Interviewer: The target is a stretch of the protein with UniProt accession Q9FT69, and the binder is a nanobody.

Target sequence: LSTWVAHKDCLVLAATGSGKSLCFQIPALLTGKVVVVISPLISLMHDQCLKLSRHKVSACFLGSGQLDNCIEEKAMQGMYQIIYVCPETVVRLIKPLQKLAKTHGIALFAIDEAHCVSKWGHDFRPHYRKLSVLRENFCASNLEFLEYDVPIMALTATATVNVQEDILESLHLSKET

Starting nanobody: QLQLVETGGGLVKPGGSLRLSCVVSGFTFSHYAMAWVRQAPGKELEWVSGISPSGGRIYYKDSVKGRFTISTDNAKNTLYLQMSSLKPEDTAVYYCARYSRDWTYNMFDYWGQGTQVTVSS

Predicted structure:
Amino acid sequence: LSTWVAHKDCLVLAATGSGKSLCFQIPALLTGKVVVVISPLISLMHDQCLKLSRHKVSACFLGSGQLDNCIEEKAMQGMYQIIYVCPETVVRLIKPLQKLAKTHGIALFAIDEAHCVSKWGHDFRPHYRKLSVLRENFCASNLEFLEYDVPIMALTATATVNVQEDILESLHLSKET
Amino acid sequence: QLQLVETGGGLVKPGGSLRLSCVVSGFTFSHYAMAWVRQAPGKELEWVSGISPSGGRIYYKDSVKGRFTISTDNAKNTLYLQMSSLKPEDTAVYYCARYSRDWTYNMFDYWGQGTQVTVSS
Repeated sequence: LSTWVAHKDCLVLAATGSGKSLCFQIPALLTGKVVVVISPLISLMHDQCLKLSRHKVSACFLGSGQLDNCIEEKAMQGMYQIIYVCPETVVRLIKPLQKLAKTHGIALFAIDEAHCVSKWGHDFRPHYRKLSVLRENFCASNLEFLEYDVPIMALTATATVNVQEDILESLHLSKET
Repeated sequence: QLQLVETGGGLVKPGGSLRLSCVVSGFTFSHYAMAWVRQAPGKELEWVSGISPSGGRIYYKDSVKGRFTISTDNAKNTLYLQMSSLKPEDTAVYYCARYSRDWTYNMFDYWGQGTQVTVSS
């Protein structure tokens, strides 16, 4: 949690069921800014939104599996604190998300199941490798209204050293050796 | 009065089939997206499938794709879930639910009472 307060990227390695999702949910609640979460599965996004709805946190998901076209419009107008998106959809929404960052602020991008970026992992998903565009399109050098780059938080429950290195490299995160 | 009533649950052997029905009243069925949501003993609610108001967009949880089919009959105001190749892990109470048109407050605004599905040898 202290990493996003310092406006830096991070990789979170946490077991399933250890409260991994709180790492990105708490920043949304504390800042009042939007948190955008990239997730690989429609069912995961449904279940997370259902859980947050029961706790009265405004949330939605966008992309594949969304049955109401009006939800995307409302999300881009800042109506939801937490927006789940599938990887291919976030790439399509770069420009609307830049506007959302200007009008309401984006506290961070969370890339859930980040091991999906790695062919060494058990669940490779090719669209995850395109997520480096988030760094490129939400950095202070490219958006004059940003004081700091929007932090990227990558989260996974399991990752070998090779997978961790592939995550950091593919998403253009910290290059510490 | 707005009601969603599930029927068709029961005990079935692994590999068997069941068809769940959800009869709705009190709203224009064809104007709302609908879902099936289940809860296994001791587990959280789990989305299973959703269908658009027109029936033109249908989505499934990956673990049920190819085994379950969601459908509607607007003339009967009924939502269906055809389940085949049932497995013990499909054991749960199955609810039909109506998607809210504005997720700011709730994702699902009305729920049925649920119907028990038990898959056991």

Where do they meet?

Designer: On a patch of target helices, strand and loops that includes H46, L50 and L67. Nanobody framework residues L45 and W47 lie against the helical part, CDR2 meets the L67 loop, and CDR3 contributes W103, M107 and F108. Numbering is sequential along each chain. All structures and outcomes here are computed, with no experiment behind them.

Interviewer: In CDR3, Y105 and N106 only graze target S53. Does Y105K/N106T tend to improve or spoil binding?

Designer: It is predicted to improve it, and this mutant becomes the running best. T106 hydrogen-bonds to S53, while K105 still only grazes it. Binder T104 gains packing against target M79 and Y80, though W103 loses target Q66. The new hydrogen bond plausibly helps, but the two mutations can't be separated.

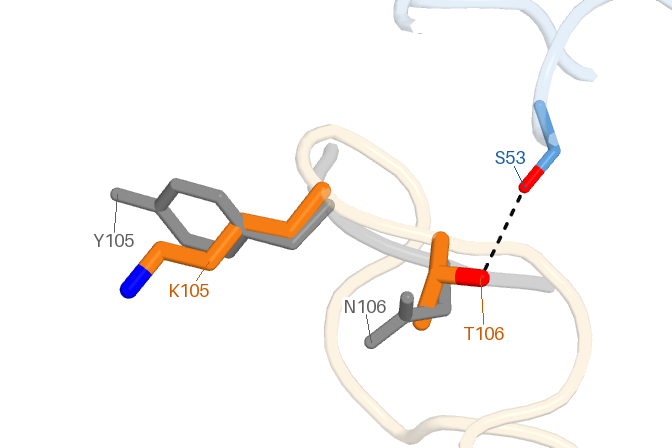
N106T and Y105K beside target S53, with old side chains gray, new ones orange and target residues blue. Here and below, any dashes link polar atoms that lie close in one sampled model; the description keeps to bonds found in a majority of the models.

Interviewer: Binder K61 rests against target S43, R101 brushes D68 and K74, and K105 brushes S53. Is binding better after K61P/R101K/K105R, or not?

Designer: Slightly better in the prediction, so all three carry forward. The K101 backbone hydrogen-bonds to target K74, and binder F108 picks up target H46. P61 hardly reaches S43, and R105 has no lasting contact. The gains may just outweigh the lost packing.

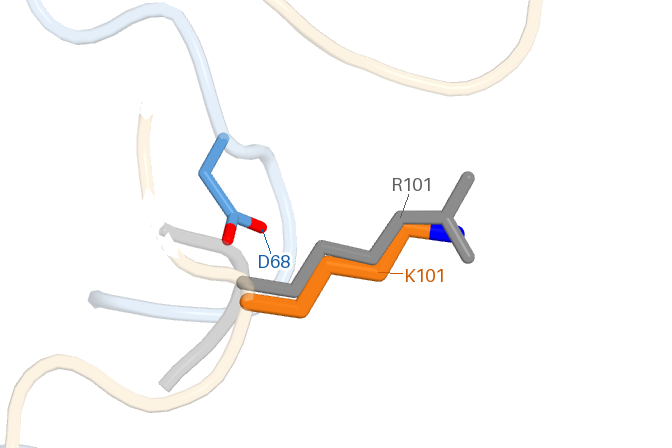
R101K with target D68.

Interviewer: Imagine the running best with only S54G/P61K. Binder S54, in CDR2, has no stable contact, and P61 skims target S43. How would affinity compare?

Designer: Predicted affinity is lower, so neither is kept. K61 regains its packing on S43, but binder F108 loses target H46. G54 makes no contact either; glycine might loosen the loop, though its share is uncertain.

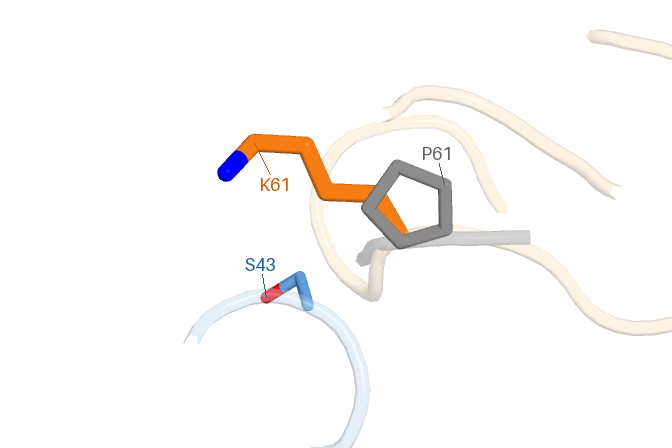
P61K with target S43.

Interviewer: A33H/P61K pairs that framework reversal with a change in CDR1, where A33 sits against target L67. Does it help or harm binding?

Designer: It harms predicted binding, and the running best stands. H33 reaches both L67 and D68 of the target, K61 meets S43, and F108 again loses H46. Histidine may be too bulky for this spot despite its added contact.

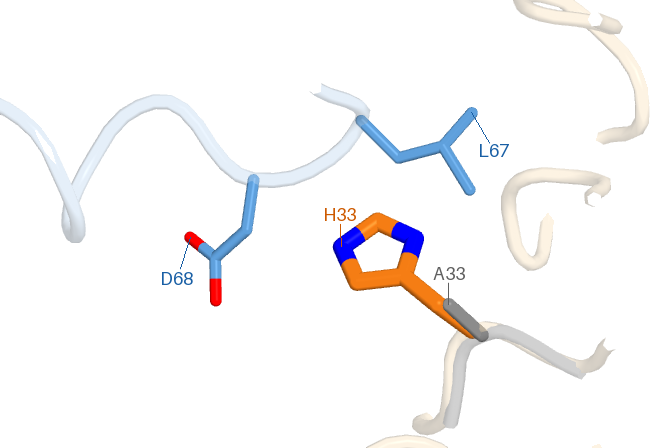
A33H with target L67 and D68.

Interviewer: Is binding better after H31S/A33N/G50T/P61K? Beforehand, binder H31 has no steady partner, A33 leans on target L67, G50 in CDR2 just reaches L67, and P61 skims S43.

Designer: Better, yes, as modelled, and this is the new running best. N33 and T50 both pack against L67, S31 stays free, and K61 lightly touches target S43 and D47. Binder W47 and R57 lose hydrogen bonds to target H46 and N69 respectively, and Y99 leaves L67. A snugger fit around the leucine may compensate, but no single mutation can take the credit.

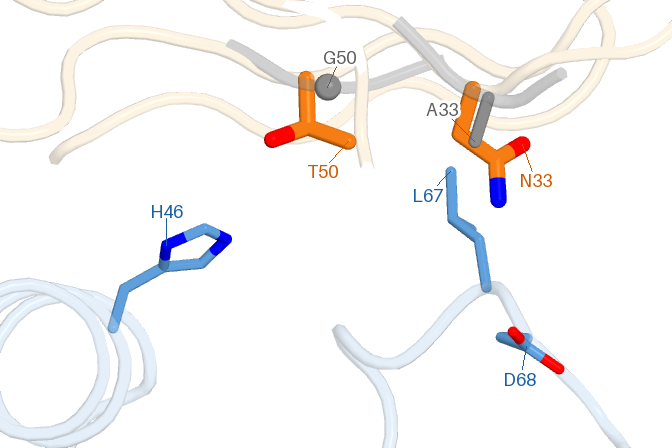
A33N and G50T with target H46, L67 and D68.

Interviewer: Suppose both of those neighbours of target L67 change, as N33Q/T50S. How would affinity compare?

Designer: It is computed to be lower, so the mutant is dropped. Q33 packs against target L67 and D68, and both it and binder R57 gain hydrogen bonds to the L67 backbone. Binder E44 and K61 add packing too. However, S50 only grazes target H46 and L67, and binder Y99 stops packing against H46. As with histidine, I suspect the larger side chain at 33 disturbs the fit.

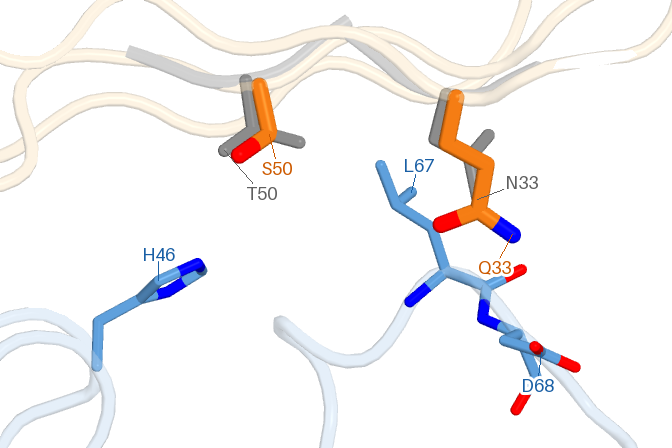
N33Q and T50S with target H46, L67 and D68.

Interviewer: Does T50S/S54K/K65Q improve or spoil binding? Binder T50 lies against target L67, while S54 and framework K65 have no regular contact.

Designer: It seems to do neither in the prediction, and isn't kept. S50 touches target H46 and L67 only lightly, and K54 and Q65 find no partner. Binder R57 gains its bond to the L67 backbone while W47 loses target I42, so the changes may cancel.

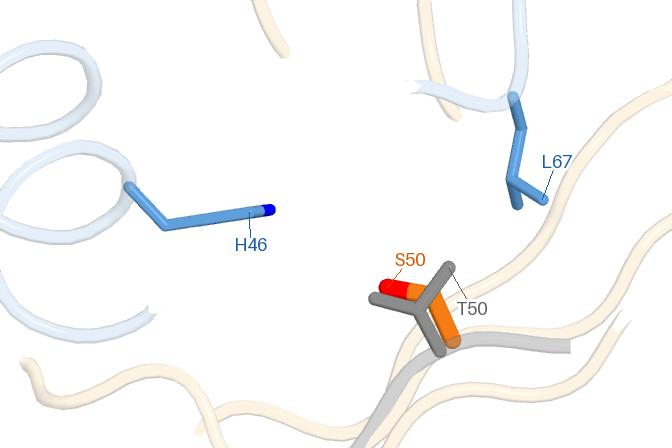
T50S with target H46 and L67.

Interviewer: Binder N33 rests on target L67, and T104 in CDR3 on M79 and Y80. Is binding better after N33P/T104I?

Designer: No, it is predicted to be worse, and both are discarded. The new side chains keep the same partners. Binder S52 and R57 gain contacts with L67, and the D102 backbone bonds to Y80, but W103 loses its packing on Y80. Proline may strain CDR1, or isoleucine may displace the tryptophan.

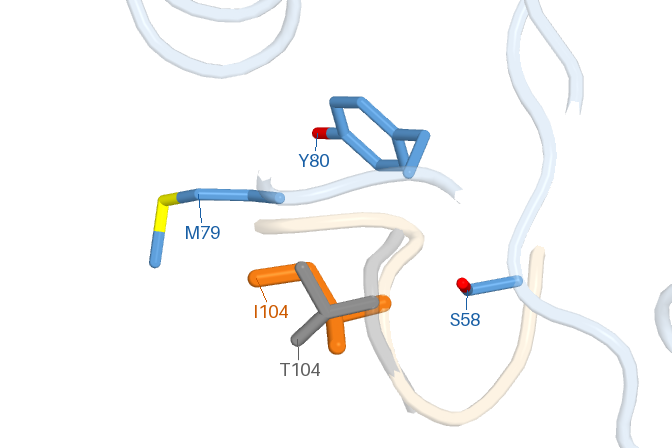
T104I with target S58, M79 and Y80.

Interviewer: Picture the running best with A35S/T50S. A35 in CDR1 has no steady target contact, and T50 sits on target L67. How would affinity compare?

Designer: Modelled affinity is slightly higher, and both carry forward. S35 stays off the target, S50 brushes H46 and L67, and binder R57 gains the L67 backbone bond. A smaller residue at 50 may let CDR2 settle, but T50S also appears in a worse mutant and an unchanged one, so any benefit looks small or dependent on context.

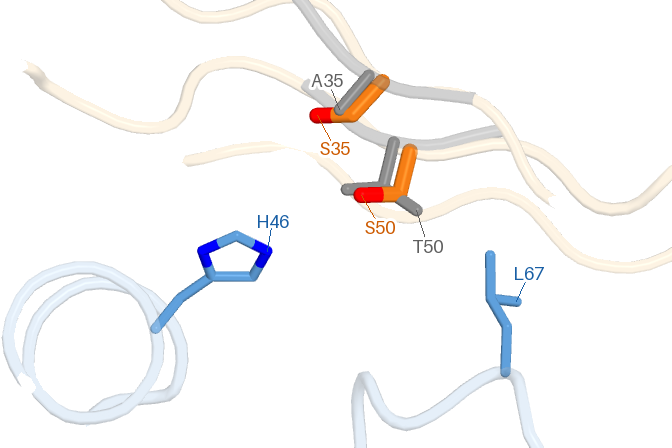
T50S and A35S with target H46 and L67.

Interviewer: Does S50N/S52N/K61R strengthen or weaken binding? All three start with glancing contacts: S50 with target H46 and L67, S52 with L67, and K61 with S43.

Designer: Neither, by prediction, so the running best stays. N50 bonds to the backbone of target G65 and packs against L67, while N52 remains marginal. R61 packs against S43 and forms a salt bridge with target D47, and the K101 backbone bonds to target K74. The contacts don't explain why these additions bring no gain.

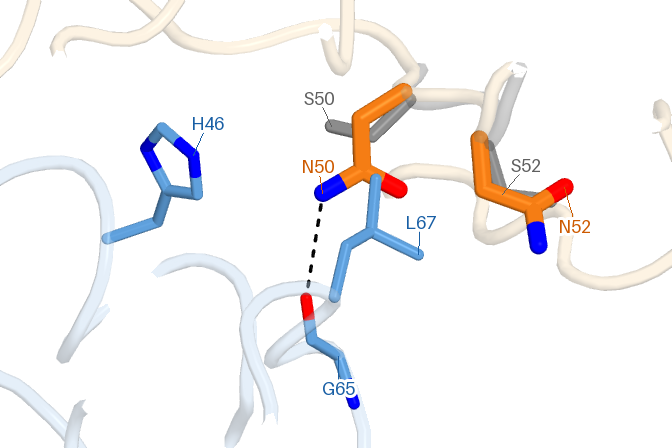
S50N and S52N with target H46, G65 and L67.

Interviewer: Is binding better after S35A/K61R/R105K? Of those binder positions, only K61 reaches the target, faintly, at S43.

Designer: Not better; predicted binding is about unchanged, and none is kept. R61 again engages target S43 and D47, binder E44 forms a salt bridge with target R54, and K101 bonds to K74. A35 and K105 stay clear. Salt bridges near solvent often barely repay the cost of shedding water, which may apply here.

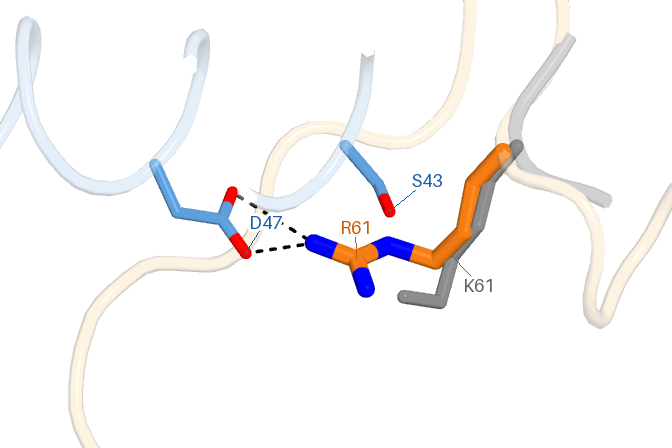
K61R with target S43 and D47.

Interviewer: Imagine S35G alone, removing a binder side chain that has no stable target contact. How would affinity compare?

Designer: Expected affinity is comparable, and serine stays. G35 makes no contact either, and although binder W47 loses target I42, the position seems to tolerate the smaller residue.

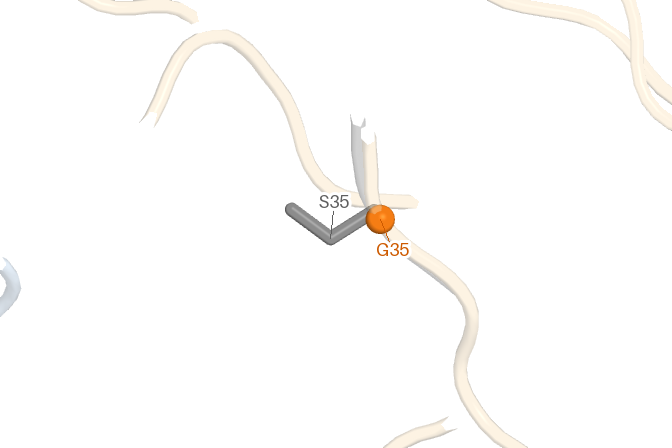
S35G, with no target residue near enough to draw.

Interviewer: Binder S52 skims target L67, and K61 skims S43. Does S52N/K61R improve or spoil binding?

Designer: It is predicted to do neither, and isn't adopted. N52 still only skims L67. R61 packs against S43 and pairs with target D47, but binder E46 now lies near that same negative charge, perhaps offsetting the attraction.

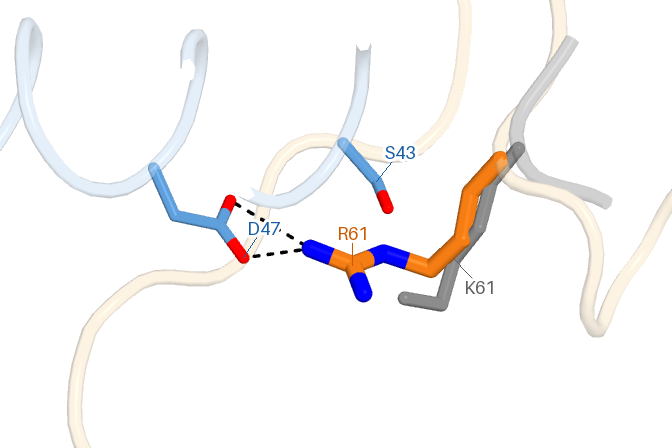
K61R beside target S43 and D47.

Interviewer: Is binding better after S35A alone, given that binder S35 sits off the target?

Designer: No, it is computed to be about the same, so S35 remains. Alanine makes no contact either. That suggests the slight gain from A35S/T50S owes little to the hydroxyl at 35.

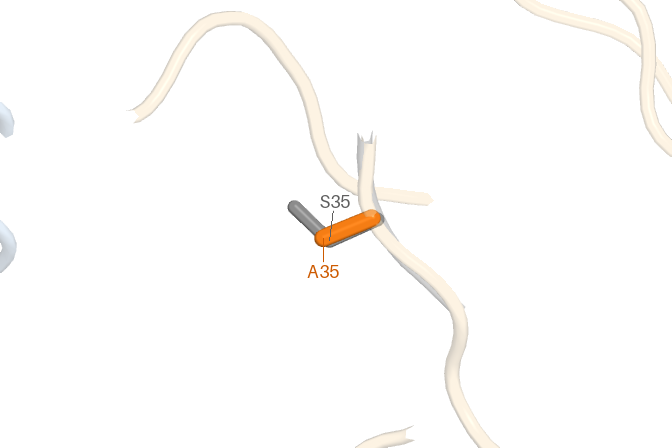
S35A, with no target residue near enough to draw.

Interviewer: Which design comes out best overall?

Designer: The one reached with A35S/T50S, which differs from the start by H31S/A33N/A35S/G50S/R101K/Y105R/N106T. It is predicted to be far better than the starting nanobody, with moderate confidence in its interface.

Final sequence: QLQLVETGGGLVKPGGSLRLSCVVSGFTFSSYNMSWVRQAPGKELEWVSSISPSGGRIYYKDSVKGRFTISTDNAKNTLYLQMSSLKPEDTAVYYCARYSKDWTRTMFDYWGQGTQVTVSS

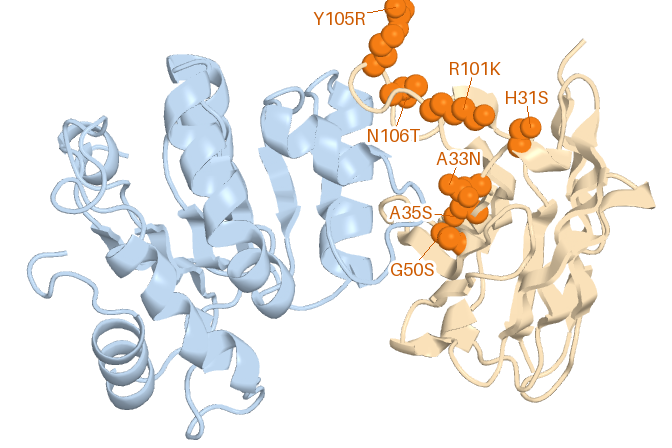
The whole final complex, with the target pale blue, the binder pale orange and side chains that differ from the start as orange spheres.

Interviewer: What does this target want from a binder?

Designer: The predictions favor a hydrophobic and aromatic core. Binder L45, W47, M107, F108 and W111 cover the helical face around target H46 and L50, while W103 lies against C60, F61, Q66, I71 and Y80, with T104 alongside on M79 and Y80. Hydrogen bonds edge that core: binder Y99 to target H46, T106 and the M107 backbone to S53, and R57 to the backbone of Q66 and L67.

Around target L67, they favor modest side chains alongside binder R57 and Y59, with asparagine at 33 and serine or threonine at 50. They argue against histidine, glutamine or proline at 33, glycine at 54 and isoleucine at 104, although each appears only with other mutations. Glycine, alanine and serine all serve at 35, and arginine at 61 adds a salt bridge without evident benefit. Fit around L67 and H46 appears to matter more than simply adding contacts.